# Substitutions in a nanobody against PH0883

The target was the iron-sulfur cluster assembly SufBD family protein PH0883 from Pyrococcus horikoshii.

Target sequence: MLLNGEDGSMTIKINHVKEYEALVEIYKKEGLDTSLFGNRIAAIIISGDKIIGLNSVPGVKIRGEEVENGVKADIEIADNVKLPFPIHLCTGYLRSEGYQKVIFNIKIGKNSIVKFTSHCIFPYAKDFSHEALTSIKVGENSWVSYEDEHIHGEGVRMISKTEIELNKNARYTGKFSLTKHRAKELKLEMIANLGERSVLELESKVKAVKDDSVEVREVAYLKGAYSRANLKSTVIAFDEARANVVNEAYGFGDYAKGHVECHEIVKGNADVQTVPLLRVKNDKAELTHEASIGRINEAQLMQLMAKGLTDEEATELIIRGLLGEY

Starting nanobody, numbered sequentially along the chain: EVQLVESGGGLVQPGGSLTLSCAASGFTFSKYTLGWYRQAPGKKRELVAGITRGGTTRYMDSVEGRFTISRDNAKNSVYLQMNSLRAEDTAVYYCAAKIWWSNNFDYWGQGTLVTVSS

The predicted pose of the binder on its target:
């Protein structure tokens, strides 16, 4: 259902138009890219269990089905498609309480280059459960990037499971970010199967505060010869938060190469546990890992505050220094 | 009920000295980071000196060498010795306390005025 007046009707459903406009205003307020609502952007826009926006472009077919408590969407990209703009996936829930389940089945054809920009928008949630199931199949020689940034209220319980299948010479770059809003309860699982000469790059960034509970599991099965994977997880944990991060790589293919990288920053009494699981099943495969754990200390924080920074500014500066973003 | 009560402010000549005291009650003093902030009219509140739970001290650049912060956990008190006072030290001085990992100071006093008259 299109909401921007393309059918000439002013009344596609007034409450859907208002929800659509509310999502656009949230993007503006939070500094997200509002051009993603433009008419040249393939998109599916979800609020609750309703599809409130749907746009296709040449080479991209998006089919959505409203189901109990959510939406199921099939997204197909044809062979030889190179898109100049990202495909927009917006999943909104504008009520304070409830449950939402979203299922995305994404299939990319051969020799295609596409970018997905995904946002989950739950700004008013106080007691809300969200379940996301995503299946991504990338055809031969295709290059996919998938960026996912979330906006949450104070009471979100989220379970997200993503399965990625990379065919020969396929590349997938994925980024997940929840650092500016409350995680509360977060379970992320990403499992990737890599074909011959395929390349996977995954990066997740999560900030946990107060009594948040975060679980992240990223798994790469390097099945094809010359397959390559890089898994990077960054967790910032304050207060009494708990985080558990498991990054797994399995080297099956000849000359498969995997790297797992975990970075944790702790302030206060937070408890962060990271576990790399590297299993080499082929003597021609190579798996490596790198980990760093930084702890903000009281005197370091005080020194920066005495130079005129607020506590928050000093904390942020220390974090950027420890993560190497200077 | 948590209270931070400052005392010792007043009028002093340039080059003079003054000792500020802050008496705390209503919380476990030894578990908190303590600080002295000041605010002159029309200016932002700024941290003058801080002292950690373990006694480590830090100072803003303009007061380092002239001011000394100390704490007495047995008396639930934090002090600011101010020497070689200058006109620019004129401000309302506030005692503040926080759990060290908190993003904000949890407790603030009412303030005591220090006037350095040139």
């Amino acid at each position: 259902m299109l909401l921007n007046g393309e059918d000439g009707s002013m009344t596609i459903k007034i409450n859907h138009v208002k929800e659509y406009e509310a999502l656009v205003e949230i993007y503006k307020k939070e500094g997200l890219d509002t051009s993603l609502f433009g008419n040249r952007i393939a998109a599916i826009i979800i609020s609750g269990d309703k599809i409130i926006g749907l746009n296709s472009v040449p080479g991209v077919k998006i089919r959505g089905e409203e189901v109990e408590n959510g939406v199921k969407a099939d997204i197909e990209i044809a062979d030889n498609v190179k898109l100049p703009f990202p495909i927009h996936l917006c999943t909104g829930y504008l009520r304070s309480e409830g449950y939402q389940k979203v299922i995305f089945n994404i299939k990319i054809g051969k020799n295609s280059i596409v970018k997905f920009t995904s946002h989950c928008i739950f700004p008013y949630a106080k007691d809300f459960s969200h379940e996301a199931l995503t299946s991504i199949k990338v055809g031969e020689n295709s290059w996919v990037s998938y960026e996912d940034e979330h906006i949450h209220g104070e009471g979100v319980r989220m379970i997200s499971k993503t399965e990625i299948e990379l065919n020969k010479n396929a590349r997938y770059t994925g980024k997940f970010s929840l650092t500016k809003h409350r995680a509360k309860e977060l379970k992320l699982e990403m499992i990737a199967n890599l074909g011959e000469r395929s390349v996977l790059e995954l990066e997740s960034k999560v900030k946990a505060v107060k009594d948040d509970s975060v679980e992240v599991r990223e798994v790469a099965y390097l099945k094809g010869a010359y397959s390559r994977a890089n898994l990077k997880s960054t967790v910032i944990a304050f207060d009494e938060a708990r985080a558990n991060v498991v990054n797994e790589a399995y080297g099956f293919g000849d000359y498969a190469k995997g790297h797992v990288e975990c970075h944790e920053i702790v302030k206060g009494n937070a408890d962060v546990q990271t576990v790399p699981l590297l299993r080499v099943k082929n003597d021609k495969a190579e798996l490596t890992h790198e980990a760093s754990i930084g702890r903000i200390n009281e005197a370091q924080l005080m020194q920066l505050m005495a130079k005129g920074l607020t506590d928050e500014e000093a904390t942020e500066l220390i974090i950027r220094g420890l993560l190497g973003e200077y | 009920e948590v209270q931070l009560v400052e005392s010792g402010g007043g009028l002093v000549q340039p080059g003079g000295s003054l000792t500020l005291s802050c008496a705390a009650s209503g919380f476990t003093f030894s578990k908190y980071t303590l600080g002295w902030y000041r605010q002159a009219p029309g200016k932002k509140r700024e941290l003058v000196a801080g002292i950690t739970r373990g006694g480590t001290t830090r100072y803003m650049d303009s007061v380092e060498g002239r001011f000394t912060i100390s704490r007495d956990n047995a008396k639930n008190s934090v002090y600011l010795q101010m020497n070689s006072l200058r006109a620019e030290d004129t401000a309302v001085y506030y005692c503040a306390a926080k759990i060290w990992w908190s993003n904000n100071f949890d407790y603030w006093g009412q303030g005591t005025l220090v006037t350095v008259s040139s």

All structures and binding effects described here were predicted by computation, and none was measured.

## Step 1: Y59V

The bottom line on Y59V was that predicted binding stayed about the same. Y59, in the binder's CDR2, only grazed target A306, and the smaller valine did likewise. The neighboring binder residue R58 shifted from target M302 toward A306 and the like-charged K307, among other small rearrangements. The aromatic ring apparently contributed little at this peripheral position. The starting design remained the template, the best design so far and the basis for the next step.

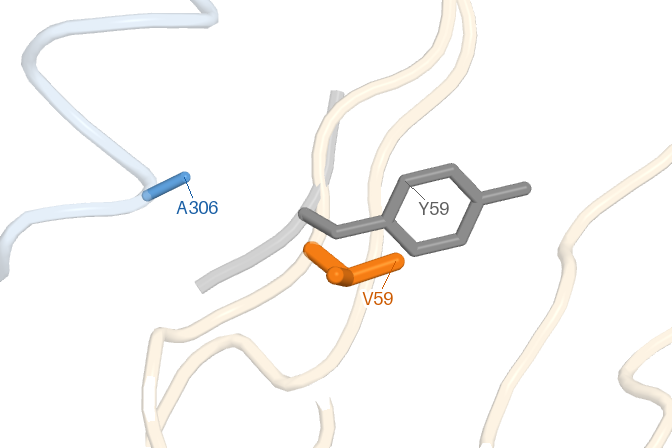
Y59V beside target A306, with the old side chain in gray, the new one in orange and the target in blue. In every panel, a dashed line is a polar contact in that particular model; the description keeps to bonds found in a majority of the models.

## Step 2: N103P

Introducing N103P into CDR3 raised the binder's predicted affinity. N103 had formed a hydrogen bond with target K267, whereas proline rested against target E312. Binder F105 also loosened its contact with target M305. Proline restricts the backbone, so it may have steadied a useful loop shape, which together with the new packing could have outweighed those losses. N103P entered the template.

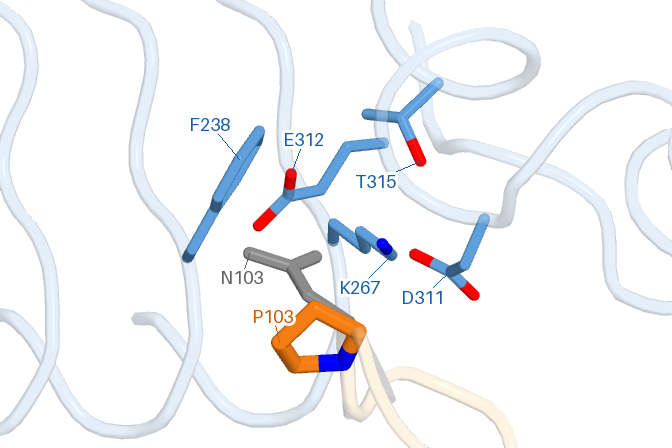
N103P with target F238, K267, D311, E312 and T315.

## Step 3: F105Y

Basically, F105Y moved modelled binding neither up nor down. In the template, F105 of CDR3 only brushed target M305, while tyrosine packed against it. Contact with target M302 passed from binder T33 to T52. An added hydroxyl probably had little to offer a nonpolar methionine, and the template kept phenylalanine.

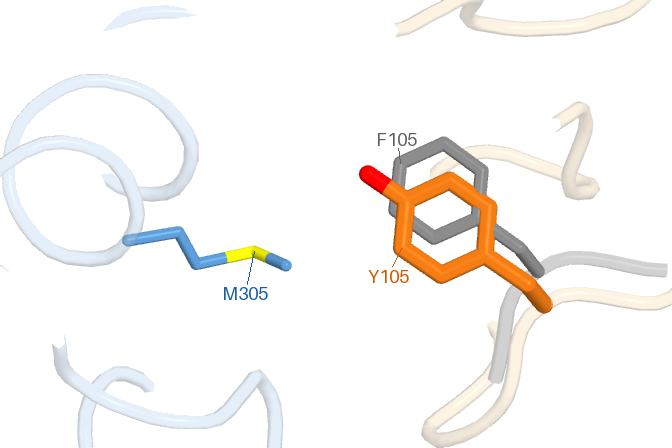
F105Y beside target M305.

## Step 4: F105W

When the binder took on F105W, its engagement with the target was predicted to be enhanced. Tryptophan lay against M305, on a target helix that phenylalanine had hardly reached. Tyrosine had made that contact without benefit, so simply reaching M305 was not enough. The broader indole ring plausibly covered the methionine more fully. F105W was carried forward.

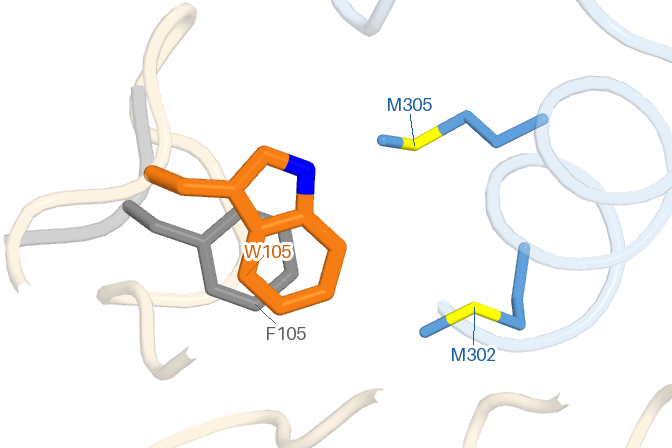
F105W with target M302 and M305.

## Step 5: G50S

For G50S, the bottom line was far poorer predicted binding. G50 of CDR2 had made only glancing contact with target M302, and with serine there the binder could no longer be placed reliably on the target. That left no new contacts to interpret. Perhaps the site had no room for a side chain, or the backbone needed glycine's flexibility. The template retained G50.

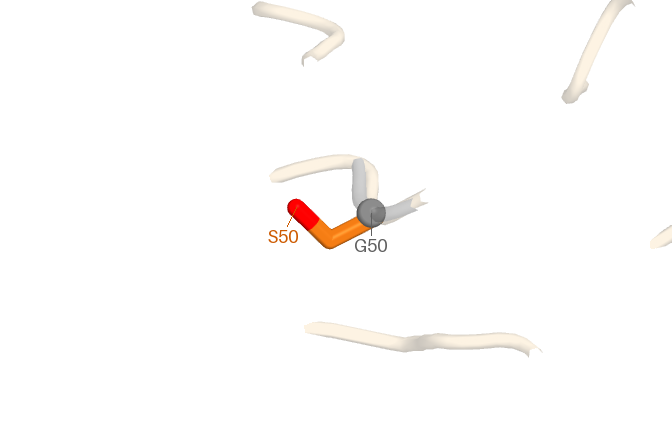
G50S, with the previous binder laid onto the new pose.

## Step 6: T52D/S102Q

Introducing T52D/S102Q sharply lowered computed affinity. T52 in CDR2 had nestled against target E298 and A299. Aspartate still touched E298 but put one negative charge beside another, and binder R53 lost its backbone hydrogen bond to that glutamate. Binder T33 and T56 also lost their packing on target M302 and A299, respectively.

In CDR3, S102 had skimmed target D311, and glutamine skimmed both D311 and D239. Repulsion at position 52 was therefore the likelier cause, although neither substitution was tested alone. Both were discarded.

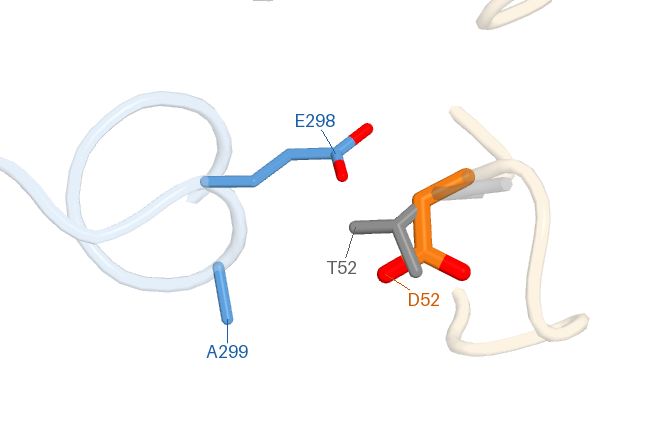
T52D with target E298 and A299.

## Step 7: T56G/P103T

Basically, T56G/P103T pushed predicted binding downward. Glycine removed the CDR2 side chain that had leaned on target A299, and binder T52 lost its hold there too. T103 gave up proline's packing against target E312 for faint contacts with target K267 and D311. Binder W100 and W101 gained some contacts, evidently too little to compensate. Lost packing or looser loops could have explained the decline, but the two substitutions' effects could not be separated. The template was unchanged.

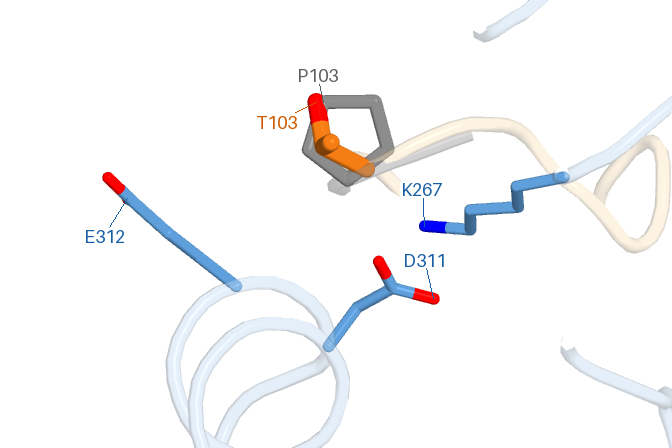
P103T with target K267, D311 and E312.

## Step 8: R58V/S102R

Once the binder took on R58V/S102R, its modelled engagement was slightly enhanced. R58 in CDR2 had packed against target M302 and Q303 and hydrogen-bonded to Q303. Valine gave up that bond, kept the packing and added target A306, while binder W105 gained contact with M302. A compact nonpolar side chain seemed to suit this helical face.

R102, like the serine before it, scarcely touched target D311, though its positive charge may have complemented the acidic surroundings. Neither substitution could be credited alone, and both joined the template.

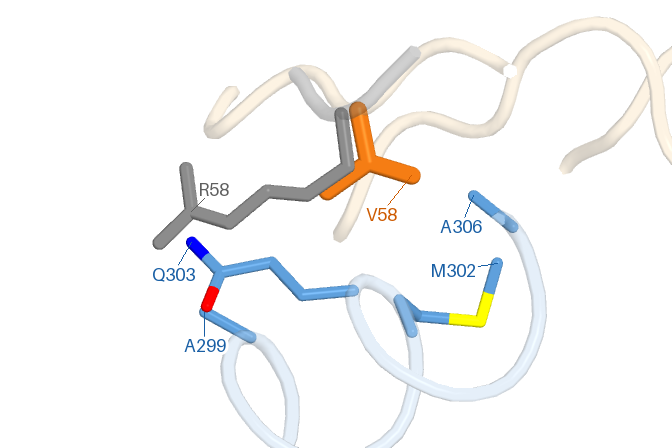
R58V with target A299, M302, Q303 and A306.

## Step 9: W101H

The bottom line on W101H was essentially unaffected binding in the prediction. W101 in CDR3 had spread across target D239, K267, G268 and N269, with a backbone hydrogen bond to K267. Histidine kept all of this except the N269 contact and added a hydrogen bond to D239. That polar interaction may have offset the smaller ring. The template kept W101.

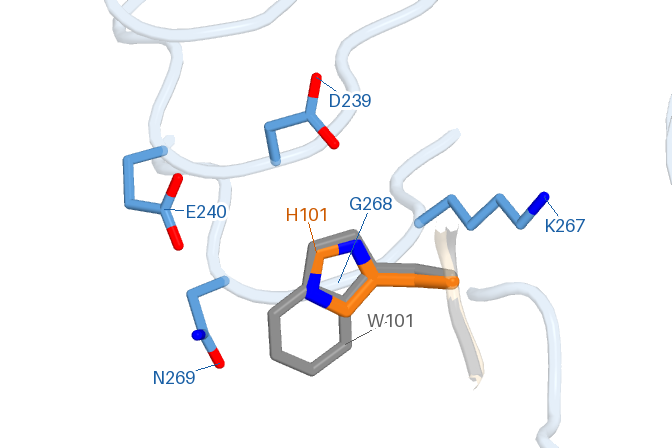
W101H with target D239, E240, K267, G268 and N269.

## Step 10: T56F

Introducing T56F left expected affinity about where it was. Threonine had contacted target A299, and phenylalanine reached both A299 and Q303. However, binder T52 lost its packing on A299, as did binder W101 on target D239. The larger side chain seemed to redistribute contact without a net gain, and it was not adopted.

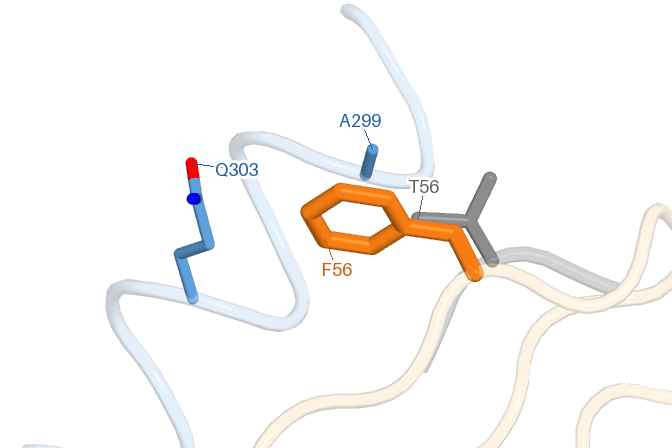
T56F with target A299 and Q303.

## Step 11: W101T

In short, W101T drove computed binding down. Of tryptophan's contacts, threonine retained only the packing against target K267, and the backbone hydrogen bond disappeared. Binder R53 also stopped packing against target E298. Unlike histidine, this short, branched side chain was probably unable to span the target loops. W101 stayed in the template.

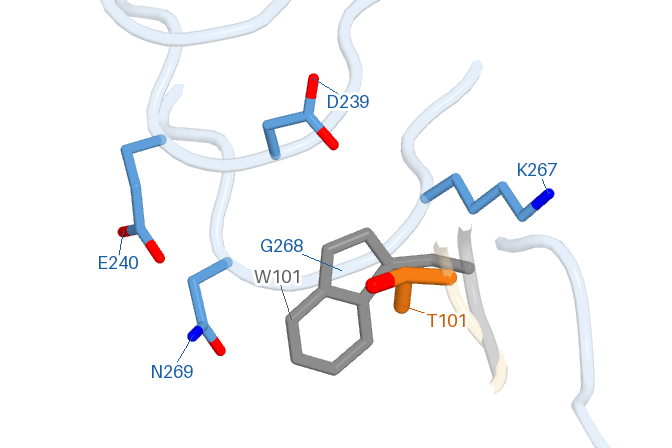
W101T with target D239, E240, K267, G268 and N269.

## Step 12: W101Y

With W101Y in the binder, engagement was predicted to be slightly enhanced. Tyrosine preserved the packing against target D239, K267 and G268 and the backbone hydrogen bond to K267. It lost target N269 but formed a hydrogen bond with target E240. Taken with the histidine and threonine results, this suggested that a ring maintained the packing while tyrosine's polar tip added a little more. W101Y was carried forward.

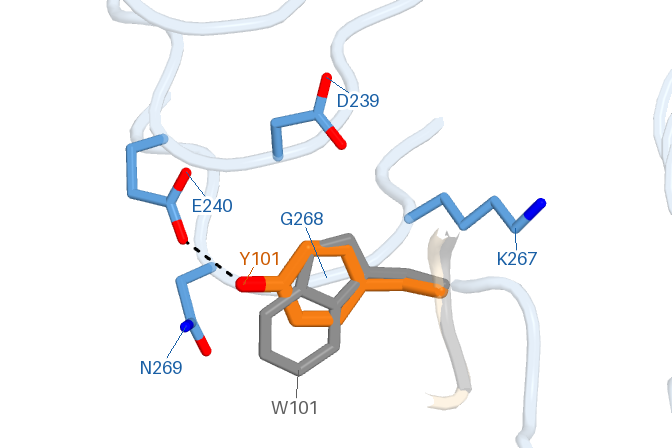
W101Y with target D239, E240, K267, G268 and N269.

## Step 13: W100D

W100D came down to far poorer predicted binding. W100 in CDR3 had bridged target K267 and G268 on one side and I296, E298 and L301 on the other. With aspartate, no dependable bound arrangement emerged. The substitution presumably removed a central hydrophobic anchor, and it may also have brought a negative charge near E298. The template retained W100.

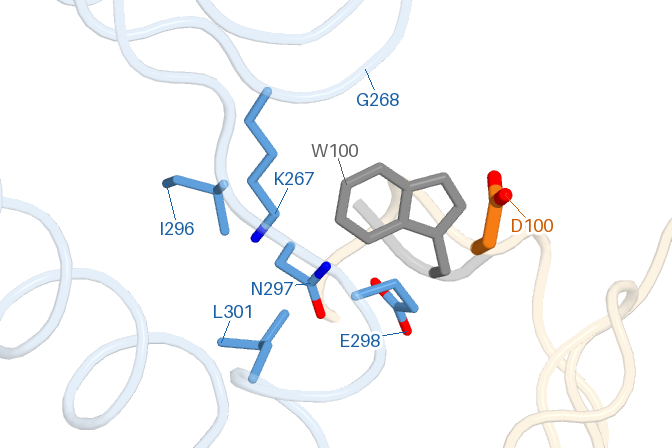
W100D with target K267, G268, I296, N297, E298 and L301.

## Step 14: P103Y

Introducing P103Y kept modelled affinity roughly level. Proline had packed only against target E312, whereas tyrosine also reached target F238, D311 and T315. The contacts alone did not explain the tie, though the extra packing may have been balanced by the loss of proline's rigidity. P103 was kept.

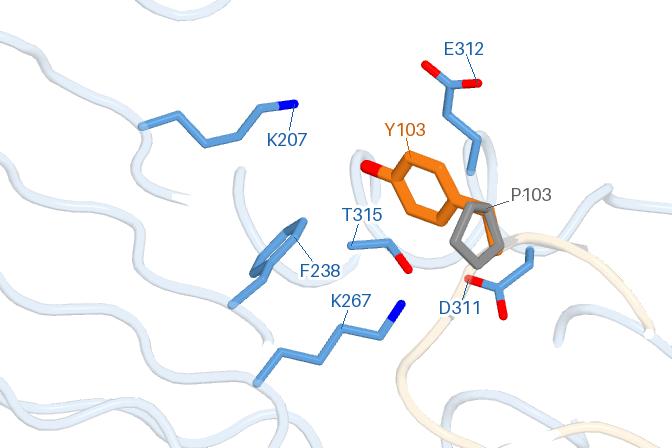
P103Y with target K207, F238, K267, D311, E312 and T315.

## The resulting design: R58V/W101Y/S102R/N103P/F105W

The best design overall was the template from step 12. Its predicted binding was far better than that of the starting nanobody, and its interface was modelled with moderate confidence.

Final sequence: EVQLVESGGGLVQPGGSLTLSCAASGFTFSKYTLGWYRQAPGKKRELVAGITRGGTTVYMDSVEGRFTISRDNAKNSVYLQMNSLRAEDTAVYYCAAKIWYRPNWDYWGQGTLVTVSS

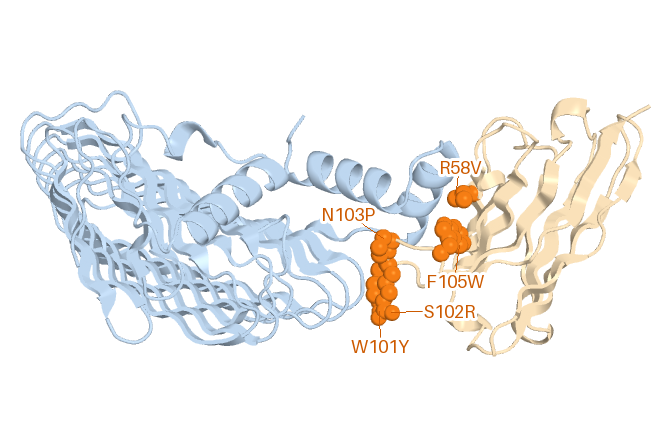
The whole final complex, with the target in pale blue, the binder in pale orange and the side chains that differ from the start as orange spheres.

## What the predictions favored for this target

In CDR3, the predictions favored aromatic side chains: W100 between target K267 and L301, a ring at 101, preferably tyrosine reaching target E240, and tryptophan at 105 over target M302 and M305. Proline and tyrosine served about equally at 103.

Along the target's helical surface, binder T33 and R53 made polar contacts with E298, while binder L47, T52, T56 and V58 supplied packing. Complementary charges completed the final model, with salt bridges from binder D61, K98 and R102 to target K307, D311 and E240, respectively. The binder tolerated valine at 59 and phenylalanine at 56 without predicted gain.

The predictions disfavored serine in place of G50, aspartate in place of W100 and threonine in place of the ring at 101. Less directly, the paired substitutions argued against an acidic residue at 52, next to target E298, and against giving up the packing of binder T56 and P103 together.